The target is a thermonuclease family protein from Methylobacteriaceae, possibly a single domain of it. Its site combines a nonpolar patch of strand and loop with an arginine-rich stretch.

Target sequence: MSRRMWAVLGLAVGCASTLAIRPASAERFDGDRLIVLDGDTVALPCAVPARGCAEKVRLSGIDTPEVSRPRCEAERISGLKAKERLAGLIRGQAVELARAGETDRYGRTLGTLRVPAGEVGAILMREGLAVAYRPGRKAWEERADHWCRLDRR

Starting 91-residue minibinder: QKKYDEDEVEKQAKDFVKEDFKENGPFKITSPKFGVLYNKLSGFLTEKHGVPIPADFIQELMIIFLSEPEKEKEEEEEEEEEEEEEDEEEE

Modelled complex:
Amino acid sequence: MSRRMWAVLGLAVGCASTLAIRPASAERFDGDRLIVLDGDTVALPCAVPARGCAEKVRLSGIDTPEVSRPRCEAERISGLKAKERLAGLIRGQAVELARAGETDRYGRTLGTLRVPAGEVGAILMREGLAVAYRPGRKAWEERADHWCRLDRR
Amino acid sequence: QKKYDEDEVEKQAKDFVKEDFKENGPFKITSPKFGVLYNKLSGFLTEKHGVPIPADFIQELMIIFLSEPEKEKEEEEEEEEEEEEEDEEEE
């Protein structure tokens, strides 16, 4: 009865294989080598500095306040804050780029950036430095009203 | 150790790119013209500071300052397209 029946207890250990199945789709960058262009756009520099092969990456699904053509001063200030926050989130960090597999009509790669603190676009939205992107004139005007309402305070 | 003021280099690079834009027109950061401007700017900054400026820093500054006019144009075109979509309504 106590003989040979305990040989079955050693079969319950199958957890090691699940850790090996992580998808290897994300590219990794040194955050100090990324160039922040505004709160929702970075550039990946060319490996040969004098060559025109840098790539722009636009963060998918979000919009940050405009800095170049601001609709009011509050929007410009908020856009500079978003840009500075993006730079701060990636400084000194390993950054994972997940490409969406498409480019926009301006040739920018669509994608997301992830740092140890989380997904960058989500962090910016949670902190009030970005909003969800929606197309169309109504959405464009709503974003303007949103950012410019801060100026009245 | 660094032998130049990064803030002065940044200001000088910005002005240099803006002067080139006035004379030769804008171009994208993917243009073959990037290398021509890079070499001119690199030489100018070396003369101003007495030491070479790191290539990575020059590339960064050029990417930033060449991208500013492109961003303005992209925002203007997005606004115009949204207006055109509205014009497709009946009336």

The binder, where every mutation is made, engages mainly through its third helix. All structures and binding effects here are computed estimates that await experimental testing.

## Step 1: Positions 35, 55, 59, 82

The Gly35Phe, Ala55Ile, Gln59Leu, Glu82Asp mutant should bind far less avidly than the starting design, which remains the current lead. No reliable pose emerges. Gln59 packs against target Pro45, Cys46 and Pro49 and hydrogen-bonds to the Cys46 backbone. Leucine cannot make that bond, one possible cause.

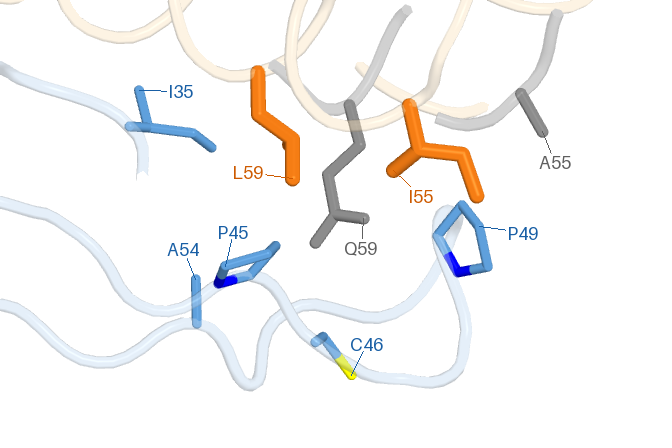
Gln59Leu and Ala55Ile overlaid near target Pro45, Cys46 and Pro49, with old side chains gray, new ones orange and target residues blue. In every panel, a dashed line is a polar contact in that particular model; the description keeps to bonds found in a majority of the models.

## Step 2: Positions 59, 75

Swapping in Gln59Tyr and Glu75Asp is predicted to leave a much weaker binder, with no dependable placement. Tyrosine replaces the amide with a bulky ring, while the shorter aspartate may miss Glu75's hydrogen bond to the target's Arg69 backbone.

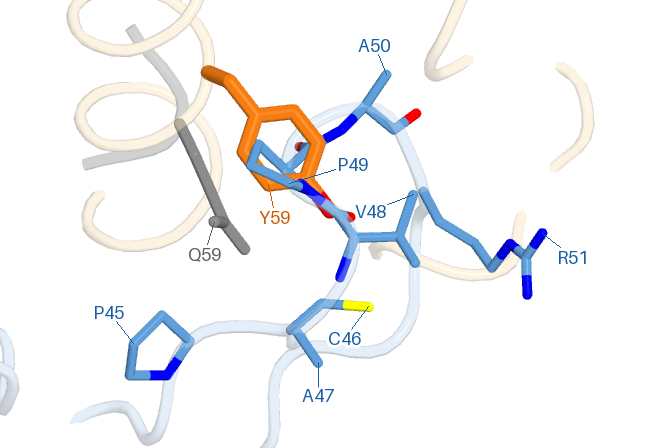
Gln59Tyr overlaid near target Pro45, Cys46 and Pro49.

## Step 3: Positions 60, 70, 78, 83

Let's talk about Glu60His, Glu70Arg, Glu78Ile and Glu83Asn. Together they badly hurt predicted binding. His60 still rests on target Ile35, but the pose shifts and Glu70's salt bridge to target Lys56 disappears. Binder Lys71 and Glu74 also lose their holds on target Asp38 and Tyr106, respectively.

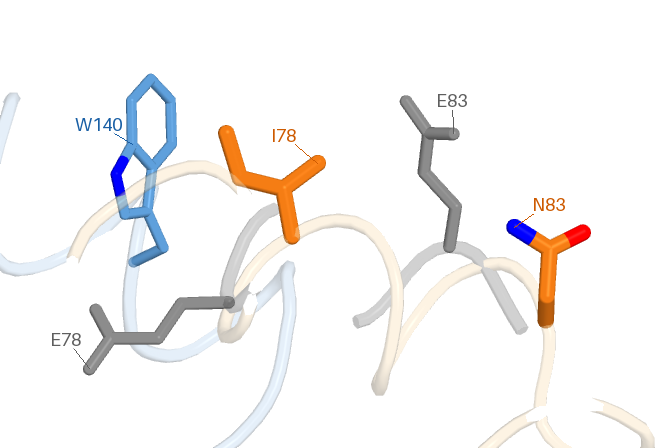
Glu78Ile and Glu83Asn near target Trp140, with the old binder overlaid.

## Step 4: Positions 64, 71, 81, 82

Consider Ile64Pro, Lys71Arg, Glu81Leu and Glu82Thr. Predicted affinity falls sharply, and the pose is uncertain. Proline may disrupt the helix where Ile64 meets target Ile35, and leucine cannot keep Glu81's salt bridge to target Arg105.

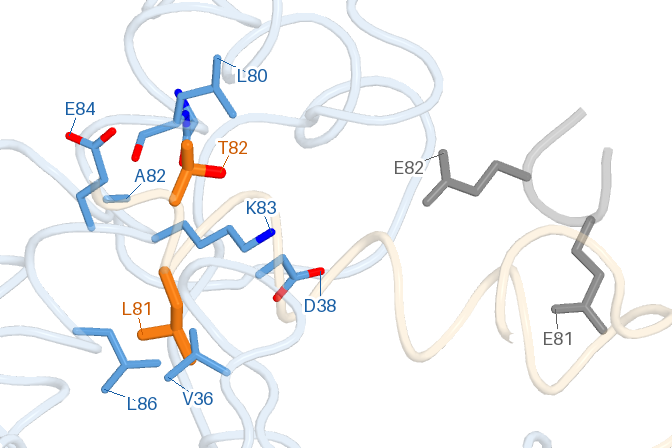
Glu82Thr and Glu81Leu overlaid, with target Val36, Asp38 and Lys83 among the residues drawn.

## Step 5: Positions 72, 74, 81, 82

The Glu72Ser, Glu74Arg, Glu81Asp, Glu82Thr mutant should bind far less avidly than the current lead. The original glutamates contact target Ser68, Arg108, Arg105 and Trp140, respectively. With all changed and no trustworthy pose, the cause is unresolved.

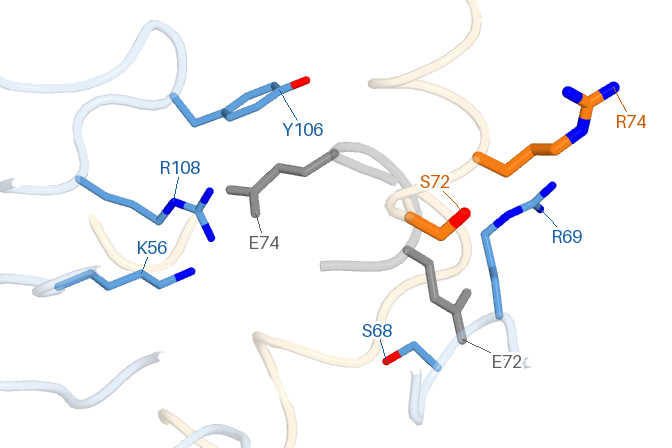
Glu74Arg and Glu72Ser overlaid near target Ser68, Tyr106 and Arg108.

## Step 6: Positions 59, 74, 77

Introducing Gln59Val, Glu74Phe and Glu77Arg is expected to leave a much weaker binder, without a credible pose. Valine gives up Gln59's hydrogen bond, and phenylalanine gives up Glu74's salt bridge to target Arg108. Glu77 only grazes the target.

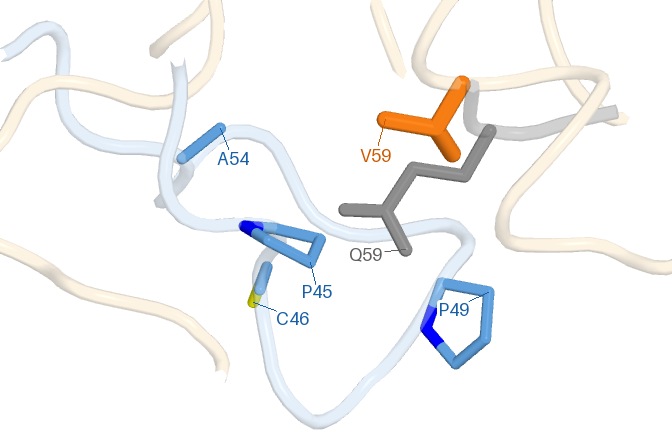
Gln59Val overlaid near target Pro45, Cys46 and Pro49.

## Step 7: Positions 72, 75, 79

Next come Glu72Gln, Glu75Tyr and Glu79Phe. They severely hurt predicted binding, and placement is unclear. Glu75 and Glu79 hold target Arg69 by a backbone hydrogen bond and a salt bridge, respectively, and aromatic rings probably substitute poorly.

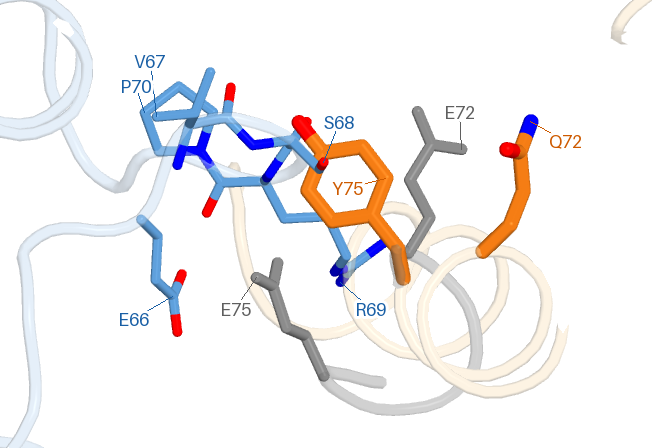
Glu75Tyr and Glu72Gln overlaid near target Glu66, Ser68 and Arg69.

## Step 8: Positions 34, 55, 77

Consider Phe34Gln, Ala55Leu and Glu77Lys. Computed affinity is greatly lowered, and the binder docks differently. Position 34, in the second helix, leaves the target's Ala50–Gly52 loop to hydrogen-bond with the backbone of target Leu34 and Val36. Position 55 moves from target Pro49 to Ser68, suggesting the original fit is disrupted.

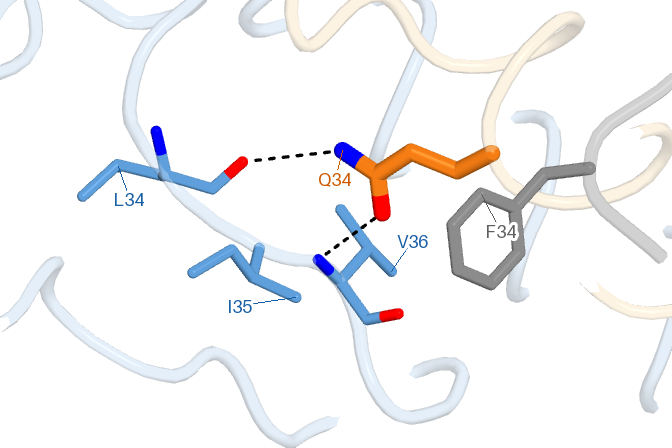
Phe34Gln near target Leu34, Ile35 and Val36, with the old binder overlaid.

## Step 9: Positions 70, 72, 75

The Glu70His, Glu72Tyr, Glu75Asp mutant should bind much less avidly than the current lead. It adopts another pose, in which none of these positions keeps a steady contact. Their links to target Lys56, Ser68 and Arg69 are gone.

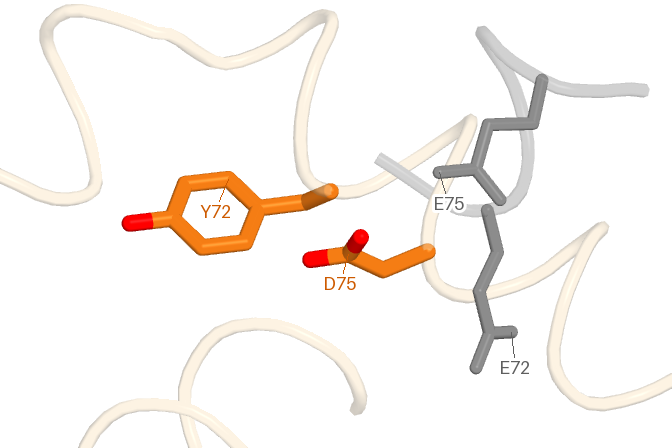
Glu75Asp and Glu72Tyr with the old binder overlaid and no target residue close enough to draw.

## Step 10: Positions 72, 75

Swapping in Glu72Tyr and Glu75Met is predicted to leave a far weaker binder, with no settled pose. Methionine removes a like-charge encounter with target Glu66 but also the carboxylate that bonds to the Arg69 backbone. Tyrosine beside target Ser68 may contribute too.

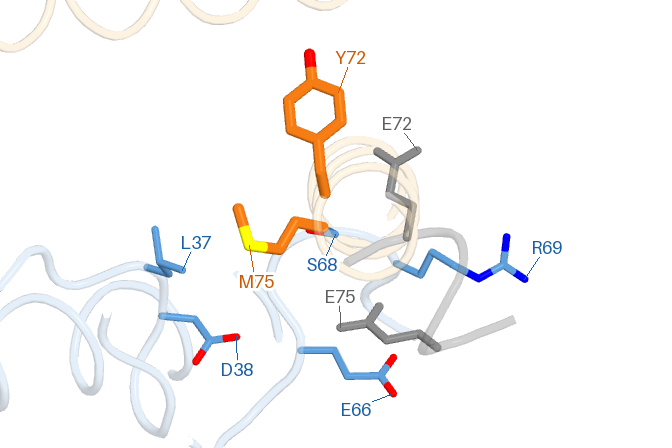
Glu75Met and Glu72Tyr overlaid near target Glu66, Ser68 and Arg69.

## Step 11: Positions 30, 59

Let's talk about Thr30Ser and Gln59Glu. They greatly hurt predicted binding, leaving the pose in doubt. Thr30, in a loop, only brushes the target, so suspicion falls on Glu59. It keeps glutamine's shape but adds charge and loses the amide donor, which the target's Cys46 backbone may need.

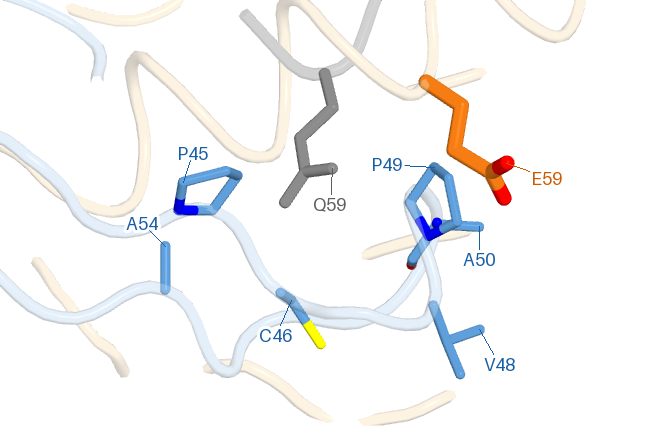
Gln59Glu overlaid near target Pro45, Cys46 and Pro49.

## Step 12: Positions 30, 55, 68, 74

Consider Thr30Gln, Ala55Gly, Glu68Leu and Glu74Phe. Expected affinity drops steeply, with no convincing pose. Glycine removes the methyl resting on target Pro49 and may loosen the helix, while Glu74's salt bridge is again forfeited. Glu68 has no steady contact to lose.

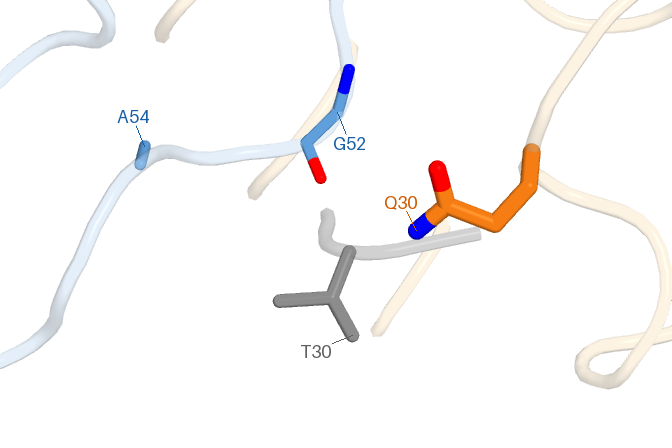
Thr30Gln overlaid near target Gly52 and Ala54.

## Step 13: Positions 30, 85

The Thr30Asn, Glu85Gly mutant should bind more avidly and becomes the current lead. Asn30 skims target Gly52 and Ala54 as threonine did, and loop position 85 remains out of steady contact. Binder Glu83 now packs against target Arg137, but the contacts explain little of the gain.

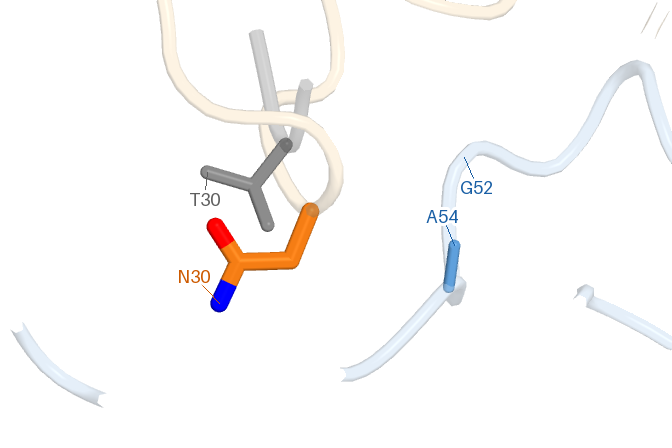
Thr30Asn near target Gly52 and Ala54.

## Step 14: Positions 38, 67, 90

Adding Tyr38Phe, Ser67Asp and Glu90Gln is predicted to leave a stronger binder, and all are carried forward. Asp67 keeps serine's contact with target Leu37 and adds a salt bridge to Lys56, a plausible source of the gain. Phe38 covers target Ala50 as well as Pro49, while Gln90 has no steady partner.

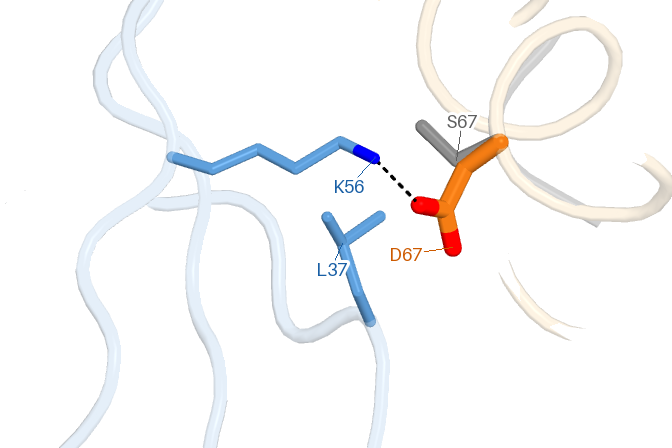
Ser67Asp near target Leu37 and Lys56.

## Step 15: Positions 30, 35, 75, 78

Now take Asn30His, Gly35Asp, Glu75Asp and Glu78Met. They hurt predicted binding, and the current lead stands. His30 gains a hydrogen bond to the target's Ala54 backbone, and Met78 packs against target Gly136, Arg137 and Trp140. However, Asp75 loses the Arg69 backbone bond and binder Glu74 loses its bond to target Tyr106, which may outweigh those additions.

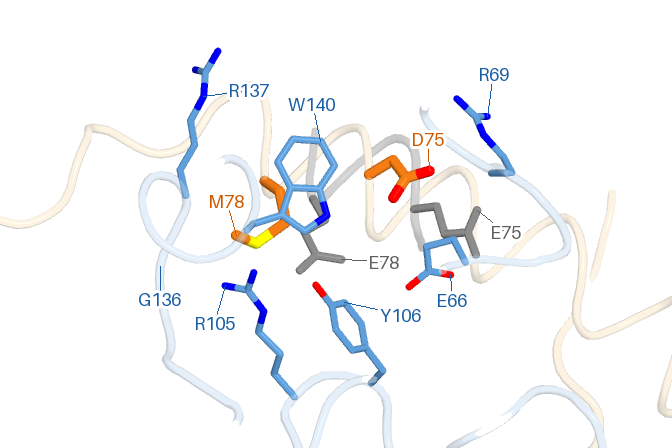
Glu78Met and Glu75Asp near target Glu66, Arg69, Arg137 and Trp140.

## Step 16: Positions 55, 63, 82, 91

Consider Ala55Ile, Ile63Val, Glu82Ala and Glu91Arg. Relative to the current lead, predicted affinity is greatly lowered, and no firm pose appears. Valine may underfill Ile63's place against target Ile35, Pro45 and Ala54, while isoleucine may crowd Pro49. The replaced glutamates hydrogen-bonded to target Arg137 and Tyr133.

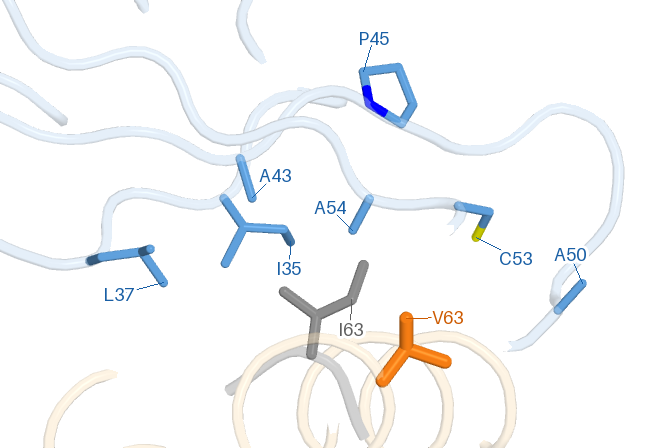
Ile63Val near target Ile35, Pro45 and Ala54.

## Step 17: Positions 6, 74, 82, 84

The Glu6Lys, Glu74Arg, Glu82Gly, Asn84-bearing (Glu84Asn) mutant should bind more avidly and takes the lead. Arg74 gives up a salt bridge yet packs against target Tyr106 and Arg108, despite like charges at Lys56 and Arg108. Gly82 bonds to target Arg137 through its backbone, and binder Glu75 gains a bond to the target's Ser68 backbone. Lys6 and Asn84 make little or no contact. Glu74Arg also appears in step 5, so it cannot be credited alone.

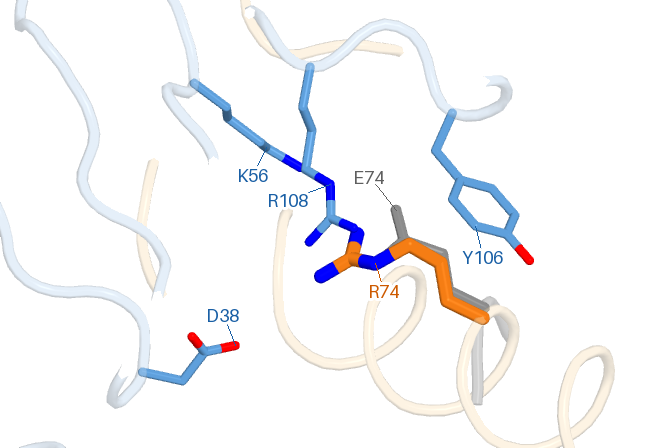
Glu74Arg near target Lys56, Tyr106 and Arg108.

## What the predictions favor

The best design combines steps 13, 14 and 17. It is predicted to bind far better than the start, with a confidently modelled interface.

Final sequence: QKKYDKDEVEKQAKDFVKEDFKENGPFKINSPKFGVLFNKLSGFLTEKHGVPIPADFIQELMIIFLDEPEKEKREEEEEEEGENGEDEEQE

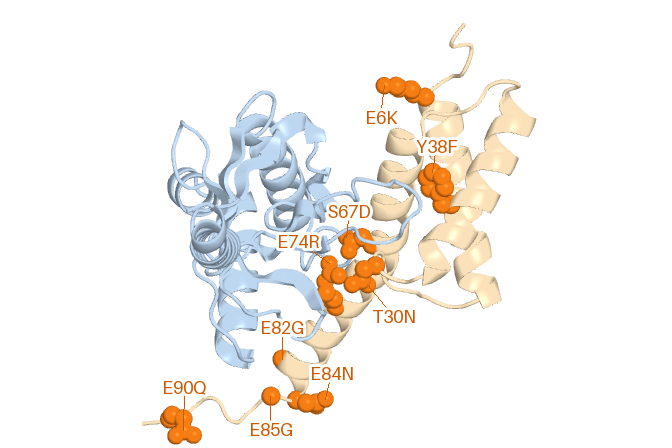
The final complex, with the target pale blue, the binder pale orange and side chains changed from the start as orange spheres.

No mutation is tested alone, so these preferences are inferences. The predictions favor nonpolar binder side chains on the target's nonpolar patch: Ile63 and Ile64 on Ile35, Phe34 and Phe38 along the Pro49–Gly52 loop, and a small alanine at 55. Within that patch, binder Gln59 supplies an amide for the target's Cys46 backbone.

Farther along, they favor acidic partners for the target's basic residues: Asp67 and Glu70 for Lys56, Glu79 for Arg69, and Glu81 for Arg105. Binder Glu75 appears to need both its length and its carboxylate to reach the target's Ser68–Arg69 backbone. Positions 74 and 82 can accept arginine and glycine in a suitable context.

Avoid replacing binder Gln59 or Glu75, since every variant that does so is predicted to bind worse. Changes to Ala55, Glu70 or Glu72, and proline within the third helix, also look risky.